The target was the anaerobic benzoate catabolism transcriptional regulator from Coriobacteriia.

Target sequence: MDESRFRNTRIELGSTIKRLRVAQGLSQRKLALMIGMDYSYICNIENGRANASIDALLKIADGLGVRLRDLIP

Starting nanobody, numbered sequentially along its chain: QVQLVESGGALVQPGGSLRLSCAASGFTVSDYGMSWYRQAPGKEREWVAAILRISGRTSYEDSVKGRFTISRDDARNTVYLQMNSLKPEDTAVYYCARPALTSSSPELYWGQGTQVTVSS

Predicted structure:
């Protein structure tokens, strides 16, 4: 299995989250407060450094007002 | 076709109240997070409030906390912004917004806006 493909998928996922957040005029801190998630965890997810749980992605999707599928590359 | 129509904006005195309405068509409001933005003259559009789709949690910009309340009426497919204790600095065009994620659509859908003017 190509480990770089997992990392690339995480980076694409994080980029989508960041793009949606920025387009809505939300800081990482404000999004974190909205959804009850740790700020550093959101930062790591956006930068492709975290293996986000499905529950974390569901919270992020809720905060961004989209479906989970809209985050998945 | 996705459409958002804001209404309820008016001229009010400081300390007054207004309720803004956002009638949605072409989608069900409960399927999305809904938010309000505002744009004061000579300023950029800024986020004001949001109501989350799943949790139903509400969030507010610091300057409006305790004064504004966002809500949703699923039966009427409508989002509201109750604005109390209005101040001159709340003067702006208010927009209702829904996220969009397609290659040919804007990142947000919003309507034409409704003007709120708070006289000093």
């Amino acid at each position: 299995m190509d480990e770089s493909r997992f990392r690339n998928t995480r980076i694409e996922l994080g980029s989508t989250i960041k793009r949606l957040r920025v387009a809505q005029g939300l800081s990482q801190r404000k999004l974190a407060l909205m959804i009850g998630m740790d700020y550093s965890y959101i930062c790591n997810i956006e930068n492709g450094r975290a293996n986000a749980s499905i529950d974390a992605l569901l919270k992020i999707a809720d905060g961004l007002g989209v479906r989970l599928r809209d985050l998945i590359p | 076709q996705v459409q958002l129509v804001e209404s309820g904006g008016a001229l009010v005195q400081p300390g007054g109240s207004l309720r803004l309405s956002c009638a949605a068509s072409g989608f069900t409001v409960s399927d999305y997070g809904m938010s309000w933005y505002r744009q004061a003259p000579g300023k950029e559009r800024e986020w004001v409030a949001a109501i989350l789709r799943i949790s139903g949690r509400t969030s507010y910009e610091d300057s409006v906390k305790g004064r504004f309340t966002i809500s949703r009426d699923d039966a009427r497919n409508t989002v509201y912004l109750q604005m109390n204790s209005l101040k001159p600095e709340d003067t702006a065009v208010y927009y209702c917004a829904r996220p969009a994620l397609t290659s040919s659509s804007p990142e947000l859908y919003w309507g034409q806006g409704t003007q709120v003017t708070v006289s000093s």

All structures and changes in binding described here were computed, and none was measured.

## Round 1: R57V

Arg57, in the binder's CDR2 loop, hydrogen-bonded to the backbone of target Leu33 and Met34. Its replacement by valine was predicted to be neutral, and the starting sequence remained the working design. Val57 lost those bonds and only grazed Met34, which suggested that they contributed little net benefit at this stage.

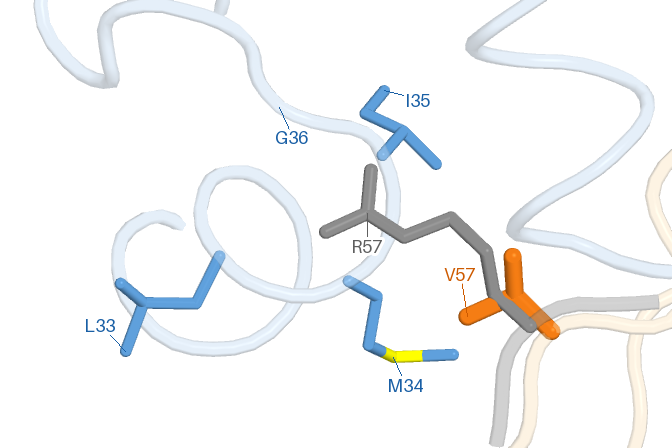
R57V beside target Leu33, Met34, Ile35 and Gly36, with the old side chain in gray, the new one in orange and target residues in blue. These views use one predicted model apiece and draw its polar contacts as dashes; the description keeps to bonds found in a majority of the models.

## Round 2: S59R

Ser59 of CDR2, which lay against target Met34, was changed to arginine. The result was a large predicted loss, and serine stayed. The variant could not be placed reliably on the target; possibly a long, charged side chain did not fit where serine had met the methionine.

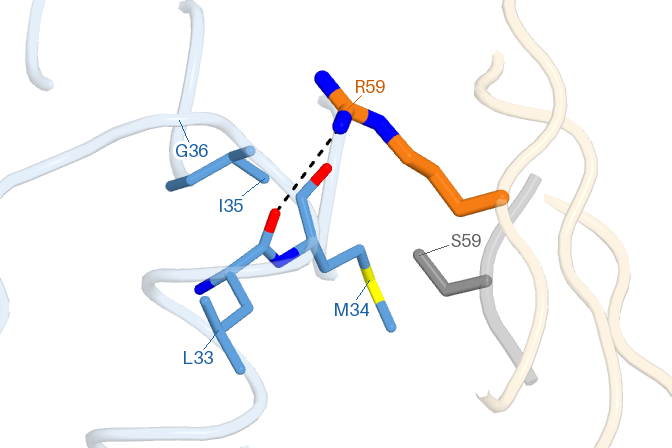
S59R near target Leu33, Met34, Ile35 and Gly36.

## Round 3: L52K

Lysine replaced Leu52, a CDR2 residue resting against target Asp62 and Gly63. Predicted affinity decreased, so leucine was retained. No dependable bound structure emerged. Although the nearby aspartate offered an opposite charge, partly burying a lysine may have cost more than that attraction returned.

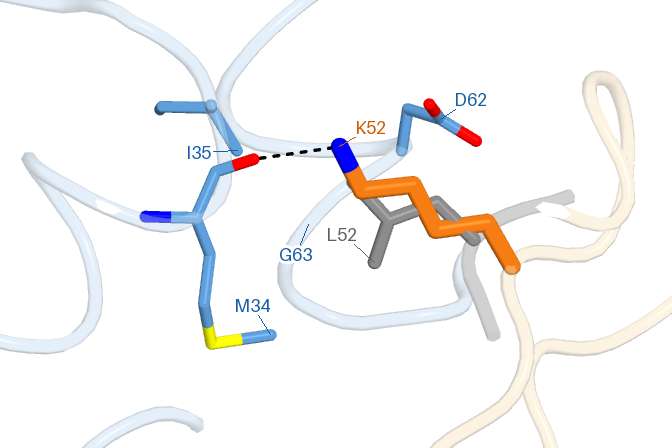
L52K with target Met34, Ile35, Asp62 and Gly63.

## Round 4: I54L/S55T

In CDR2, Ile54 and Ser55 both hydrogen-bonded to target Asp62 through their backbones; the isoleucine also packed against it, and the serine side chain added a hydrogen bond. Changing them to leucine and threonine left the design about level by the score, and the pair was not adopted. Leu54 reproduced the isoleucine contacts, whereas Thr55 scarcely reached Asp62. The contacts did not explain why losing the serine's bonds cost so little.

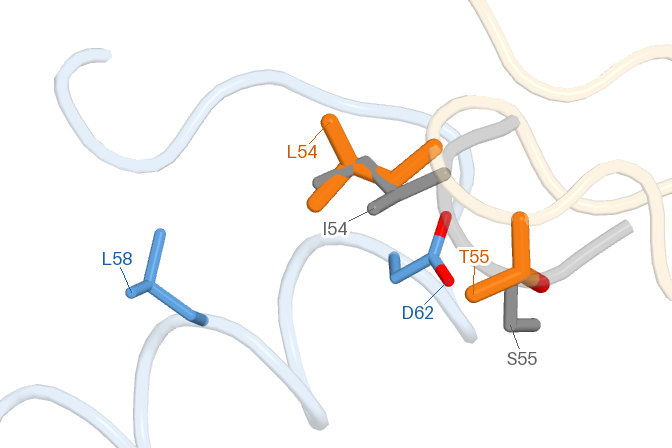
I54L/S55T beside target Leu58 and Asp62.

## Round 5: R57F

Binder Arg57, with its bonds to the backbone of target Leu33 and Met34, was next exchanged for phenylalanine. This variant was inferior by the score and was set aside, its position on the target uncertain. Because valine had given up the same bonds without penalty, the bulk or rigidity of the ring was the likelier cause.

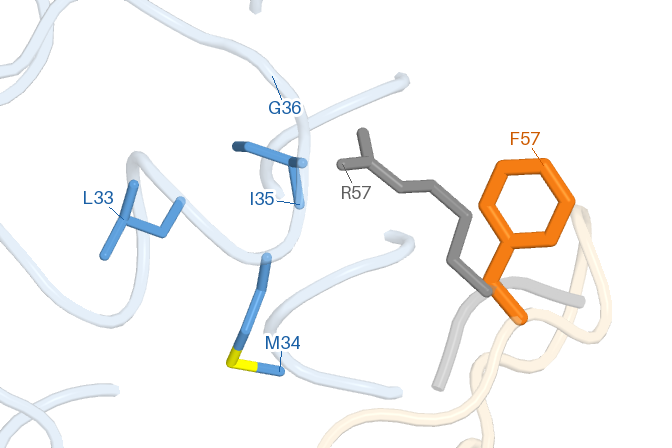
R57F alongside target Leu33, Met34, Ile35 and Gly36.

## Round 6: P99W

Pro99 in CDR3 lay against Gly65 and Val66 of a target loop. With tryptophan in its place, predicted affinity was essentially unchanged, and proline was kept. Trp99 touched target Gln24, Met34 and Gly65. Binder Ala50 and Ser59 gained contacts with Met34, and Leu101 formed a backbone hydrogen bond with Gly65, while framework Tyr37 stopped packing against Gln24. The cost of rearranging the interface may have offset the added contacts.

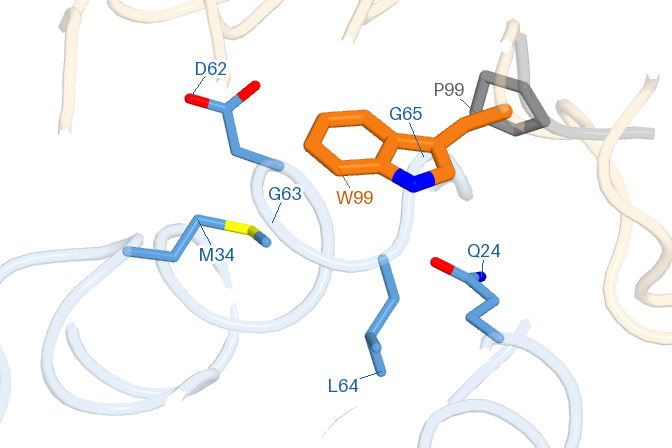
P99W with target Gln24, Met34 and Asp62 through Gly65, the old binder superimposed on the new pose.

## Round 7: L52Y

Tyrosine was substituted for binder Leu52, the neighbor of target Asp62 and Gly63. By the model, the variant was less likely to bind, and it was dropped. It yielded no trustworthy pose to inspect. Taken with the lysine result, this suggested a site suited to a nonpolar side chain of moderate size.

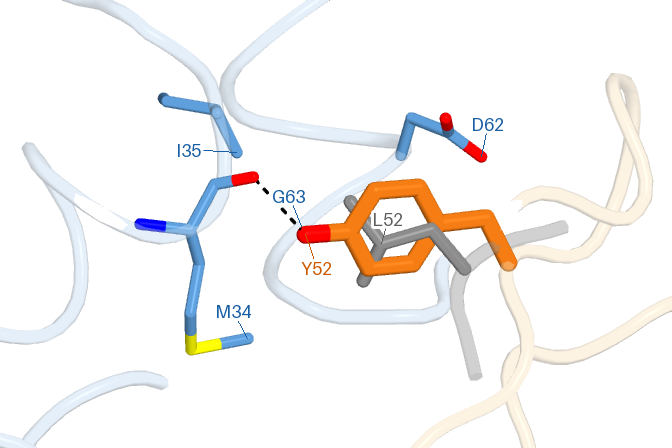
L52Y near target Met34, Ile35, Asp62 and Gly63.

## Round 8: Y32T/G33L

In CDR1, Tyr32 brushed target Gly65, and Gly33 shared a backbone hydrogen bond with it. Replacing them with threonine and leucine brought no clear predicted gain or loss, so the working design stood. Thr32 remained marginal, while Leu33 traded the hydrogen bond for packing against target Gly63.

Binder Ala50 now met target Met34, and binder Pro106 met target Leu20 and Ala23. In CDR2, however, Leu52 left Gly63 and Ser55 lost its backbone bond to target Asp62. These changes plausibly canceled out.

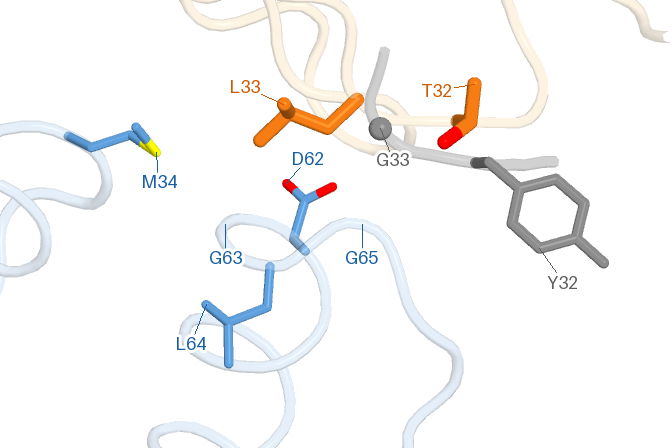
Y32T/G33L with target Met34 and Asp62 through Gly65.

## Round 9: P106L

Pro106 of CDR3, which had no consistent target contact in the working design, was changed to leucine. Predicted affinity increased, and the variant became the working design.

Leu106 packed against Leu20 on a target helix, and the binder shifted its pose. Framework Glu46 formed a salt bridge with target Lys30, while binder Ala50 and Leu52 reached target Met34 and Ile35, respectively. Bringing two leucines together shields nonpolar surface from water, a likely source of the gain, although the resettled interface may also have contributed.

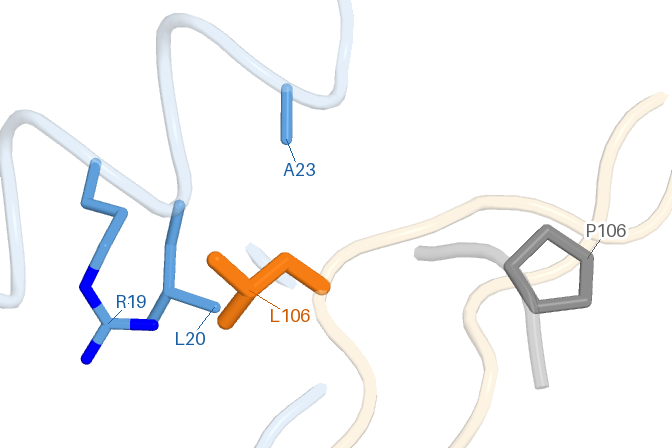
P106L with target Arg19, Leu20 and Ala23, the old binder superimposed on the new pose.

## Round 10: I54S

Binder Ile54, which packed against target Asp62 and bonded to it through the backbone, was replaced by serine. The change was predicted to be deleterious and was not kept. Ser54 made its own hydrogen bond to Asp62, but both original contacts disappeared, as did the backbone bond from binder Ser55 and the contact of binder Leu52 with target Gly63. A larger aliphatic side chain apparently helped hold this turn in place.

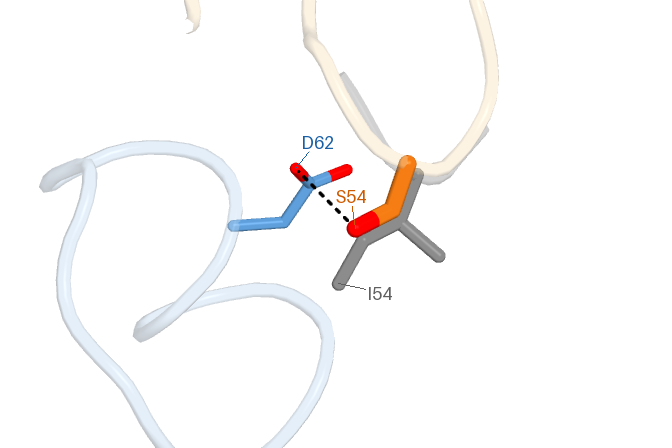
I54S beside target Asp62.

## Round 11: R53A/R57S

Two CDR2 arginines were shortened, to alanine and serine. Arg53 had bonded to target Asp62 through its backbone, while Arg57 had bonded to the backbone of target Leu33 and Met34 and leaned on Ile35. The variant was far inferior by the score and was discarded.

Ala53 hardly touched Asp62, Ser57 had no stable partner, and binder Leu52 parted from Ile35. Loosening CDR2 at two places probably explained the loss, but neither replacement could be blamed alone.

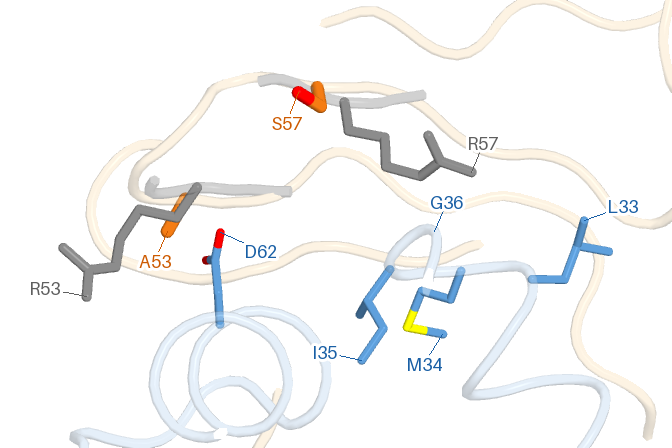
R53A/R57S with target Leu33 through Gly36 and Asp62.

## Round 12: P99V

Binder Pro99, now resting only on target Gly65, was changed to valine. A predicted loss followed, and proline stayed. Val99 still packed against Gly65, so the contacts offered no explanation. Proline's ring restricts the backbone and may have helped shape CDR3, although tryptophan had been tolerated in a rearranged interface.

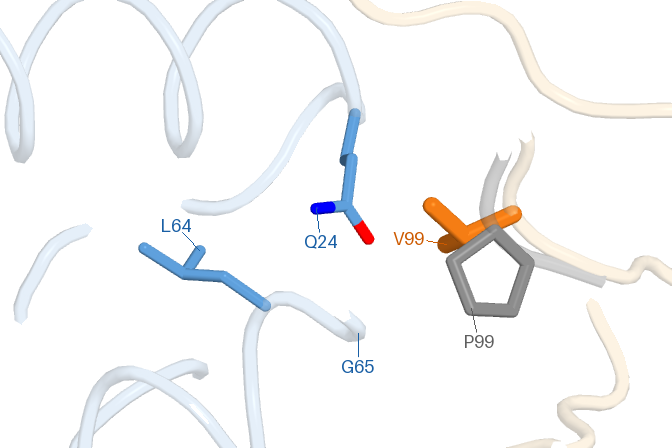
P99V near target Gln24, Leu64 and Gly65.

## Round 13: P99L

Leucine was then tried in place of the same proline, against target Gly65. It lowered predicted affinity and was not carried forward. Leu99 kept that contact and added target Gln24, while framework Trp47 reached target Leu33. As with tryptophan, extra contacts brought no advantage, perhaps because they came at the expense of proline's backbone constraint.

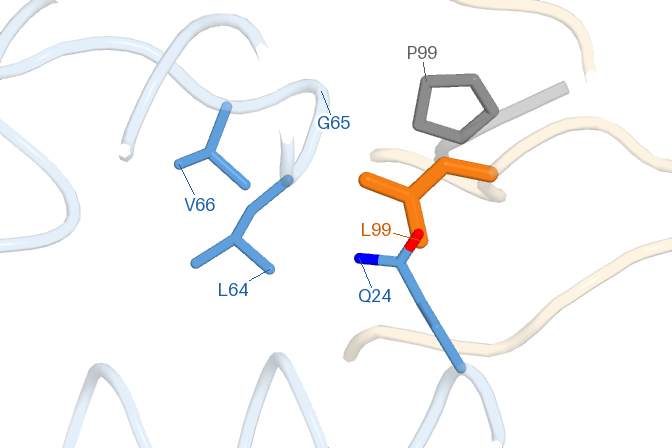
P99L near target Gln24, Leu64, Gly65 and Val66.

## Round 14: G33K

Gly33 of CDR1, by now without a persistent target contact, was replaced by lysine. The variant was superior by the score and took over as the working design.

Lys33 packed against target Met34, Gly63 and Gly65 and hydrogen-bonded to Gln24 and the Gly63 backbone. In exchange, the binder lost the salt bridge from Glu46 to target Lys30, the contact of Leu52 with Ile35, and a bond from Ser59 to the Met34 backbone. Lysine probably suited this site because its hydrocarbon stem could pack while its amino group reached oxygen acceptors. The leucine tried here earlier, alongside Y32T, had no such polar tip.

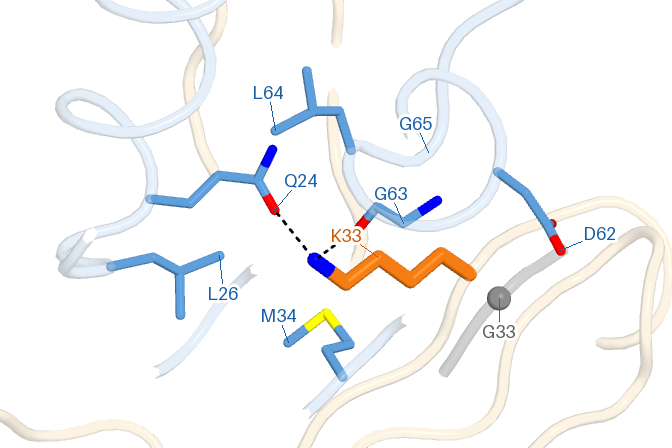
G33K among target Gln24, Leu26, Met34 and Asp62 through Gly65.

## Round 15: I54L/S104G

Ile54 of CDR2 became leucine, and Ser104 of CDR3 became glycine. The isoleucine had packed against and hydrogen-bonded to target Asp62, and the serine backbone had bonded to target Arg19. Together the replacements were predicted to be beneficial, and both entered the working design.

Leu54 preserved the Asp62 contacts, while Gly104 lost the bond and only skimmed target Arg19 and Leu20. The contacts therefore did not account for the gain. Glycine may have relaxed CDR3, or leucine may have fitted slightly better, but neither was tested alone.

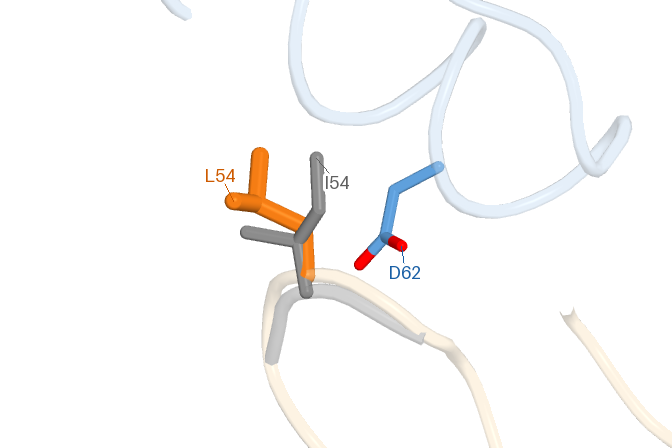
I54L beside target Asp62.

## Round 16: L54Y/L106P

Tyrosine replaced binder Leu54, which engaged target Asp62, and proline was restored in place of Leu106, which now lay across target Leu20, Ala23 and Gln24. Predicted affinity decreased sharply, so both leucines were retained.

Neither new residue held a lasting contact, and binder Arg53 and Ser55 lost their bonds to Asp62. Arg53 bonded instead to the backbone of target Val66, while binder Glu107 formed a salt bridge with target Arg19 and touched Ala23. These additions apparently could not offset disruption of both loops, though each replacement's share remained unknown.

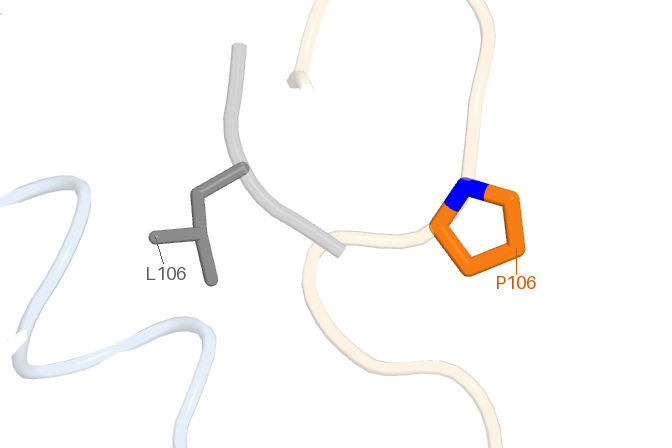
L106P, with the old binder superimposed on the new pose and no target residue near enough to be drawn.

## Round 17: A100D

Ala100 of CDR3, which had no regular contact with the target, was changed to aspartate. The model judged this variant less likely to bind, and alanine stayed.

Asp100 found no partner either. Binder Lys33 and Ala50 lost their packing against target Met34, and Trp47 left target Leu33, although the binder's own Asp62 gained a salt bridge with target Lys30. The new charge seemed to act indirectly, perhaps by altering how CDR3 sat against its neighbors.

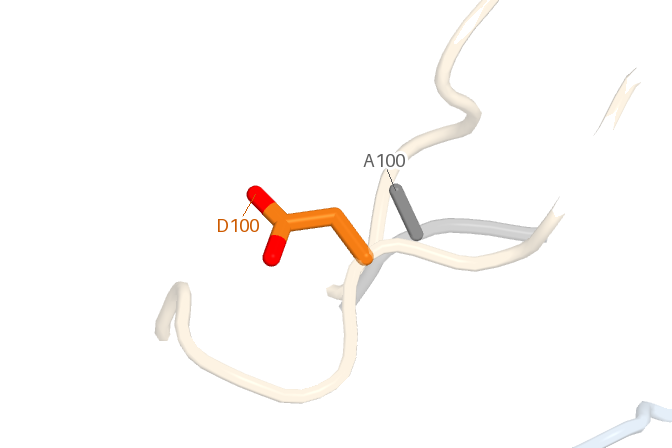
A100D, with no target residue close enough to be shown.

## Round 18: R57K/P99E

Lysine replaced binder Arg57, which bonded to the backbone of target Leu33 and Met34 and packed against Met34 and Ile35. Glutamate simultaneously replaced binder Pro99, against target Gly65. The pair produced a large predicted loss and was rejected.

Lys57 kept only the Met34 backbone bond, and Glu99 touched target Gln24 instead of Gly65. Binder Ser59 gained a bond to the Met34 backbone, while Trp47 lost target Leu33. Reduced packing and an unpaired carboxylate were both plausible causes, and the round could not separate them.

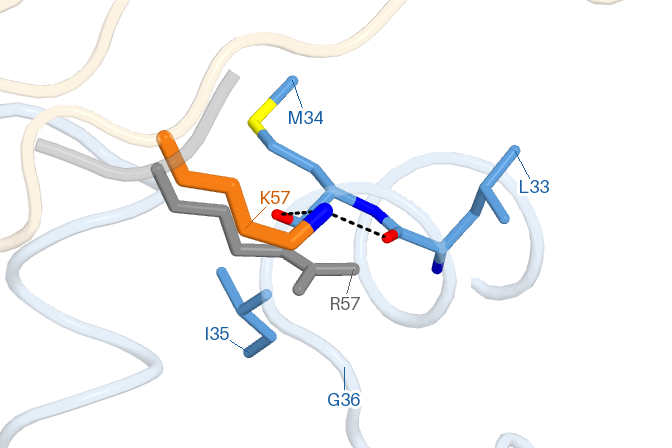
R57K alongside target Leu33, Met34, Ile35 and Gly36.

## The final design

The best design was that of round 15, carrying G33K/I54L/S104G/P106L. It was far superior to the starting nanobody by the score, and its interface was predicted with confidence.

Final sequence: QVQLVESGGALVQPGGSLRLSCAASGFTVSDYKMSWYRQAPGKEREWVAAILRLSGRTSYEDSVKGRFTISRDDARNTVYLQMNSLKPEDTAVYYCARPALTSGSLELYWGQGTQVTVSS

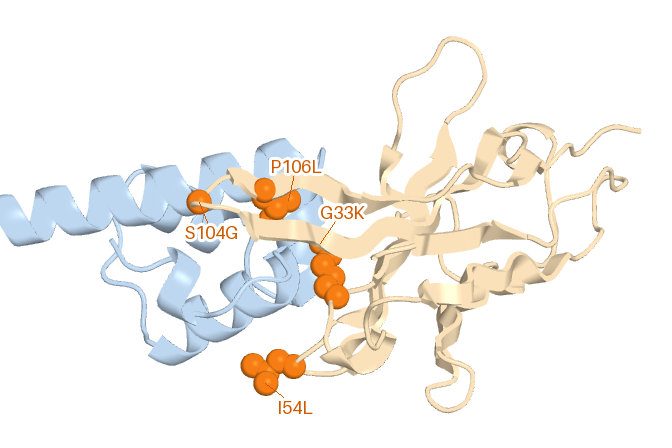
The whole final complex, with the target in pale blue, the binder in pale orange and side chains that differ from the start as orange spheres.

## What the target favored

The predictions favored lysine at binder position 33, packing on target Met34 while bonding to Gln24 and Gly63, and leucine at 106, covering the helical surface at target Leu20, Ala23 and Gln24. Glycine at 104 was supported only together with Leu54.

Target Asp62 was best held by the backbone of binder residues 53 to 55 and the Ser55 side chain, with leucine at 52 and leucine or isoleucine at 54. Around target Met34, the favored binder offered small Ala50 and Ser59, aromatic Trp47, and Arg57, although valine there was neutral early on. Binder Pro99 rested on target Gly65, Leu101 on Val66 and Asp70, and Tyr37 and Leu108 met Gln24; of these, only the proline was varied.

The predictions disfavored lysine or tyrosine at 52, serine at 54, phenylalanine at 57, arginine at 59, valine or leucine at 99, and aspartate at 100, as well as the pairs R53A/R57S, L54Y/L106P and R57K/P99E. Overall, they favored well-fitted nonpolar packing and hydrogen bonds involving the backbone over the mere addition of contacts or salt bridges.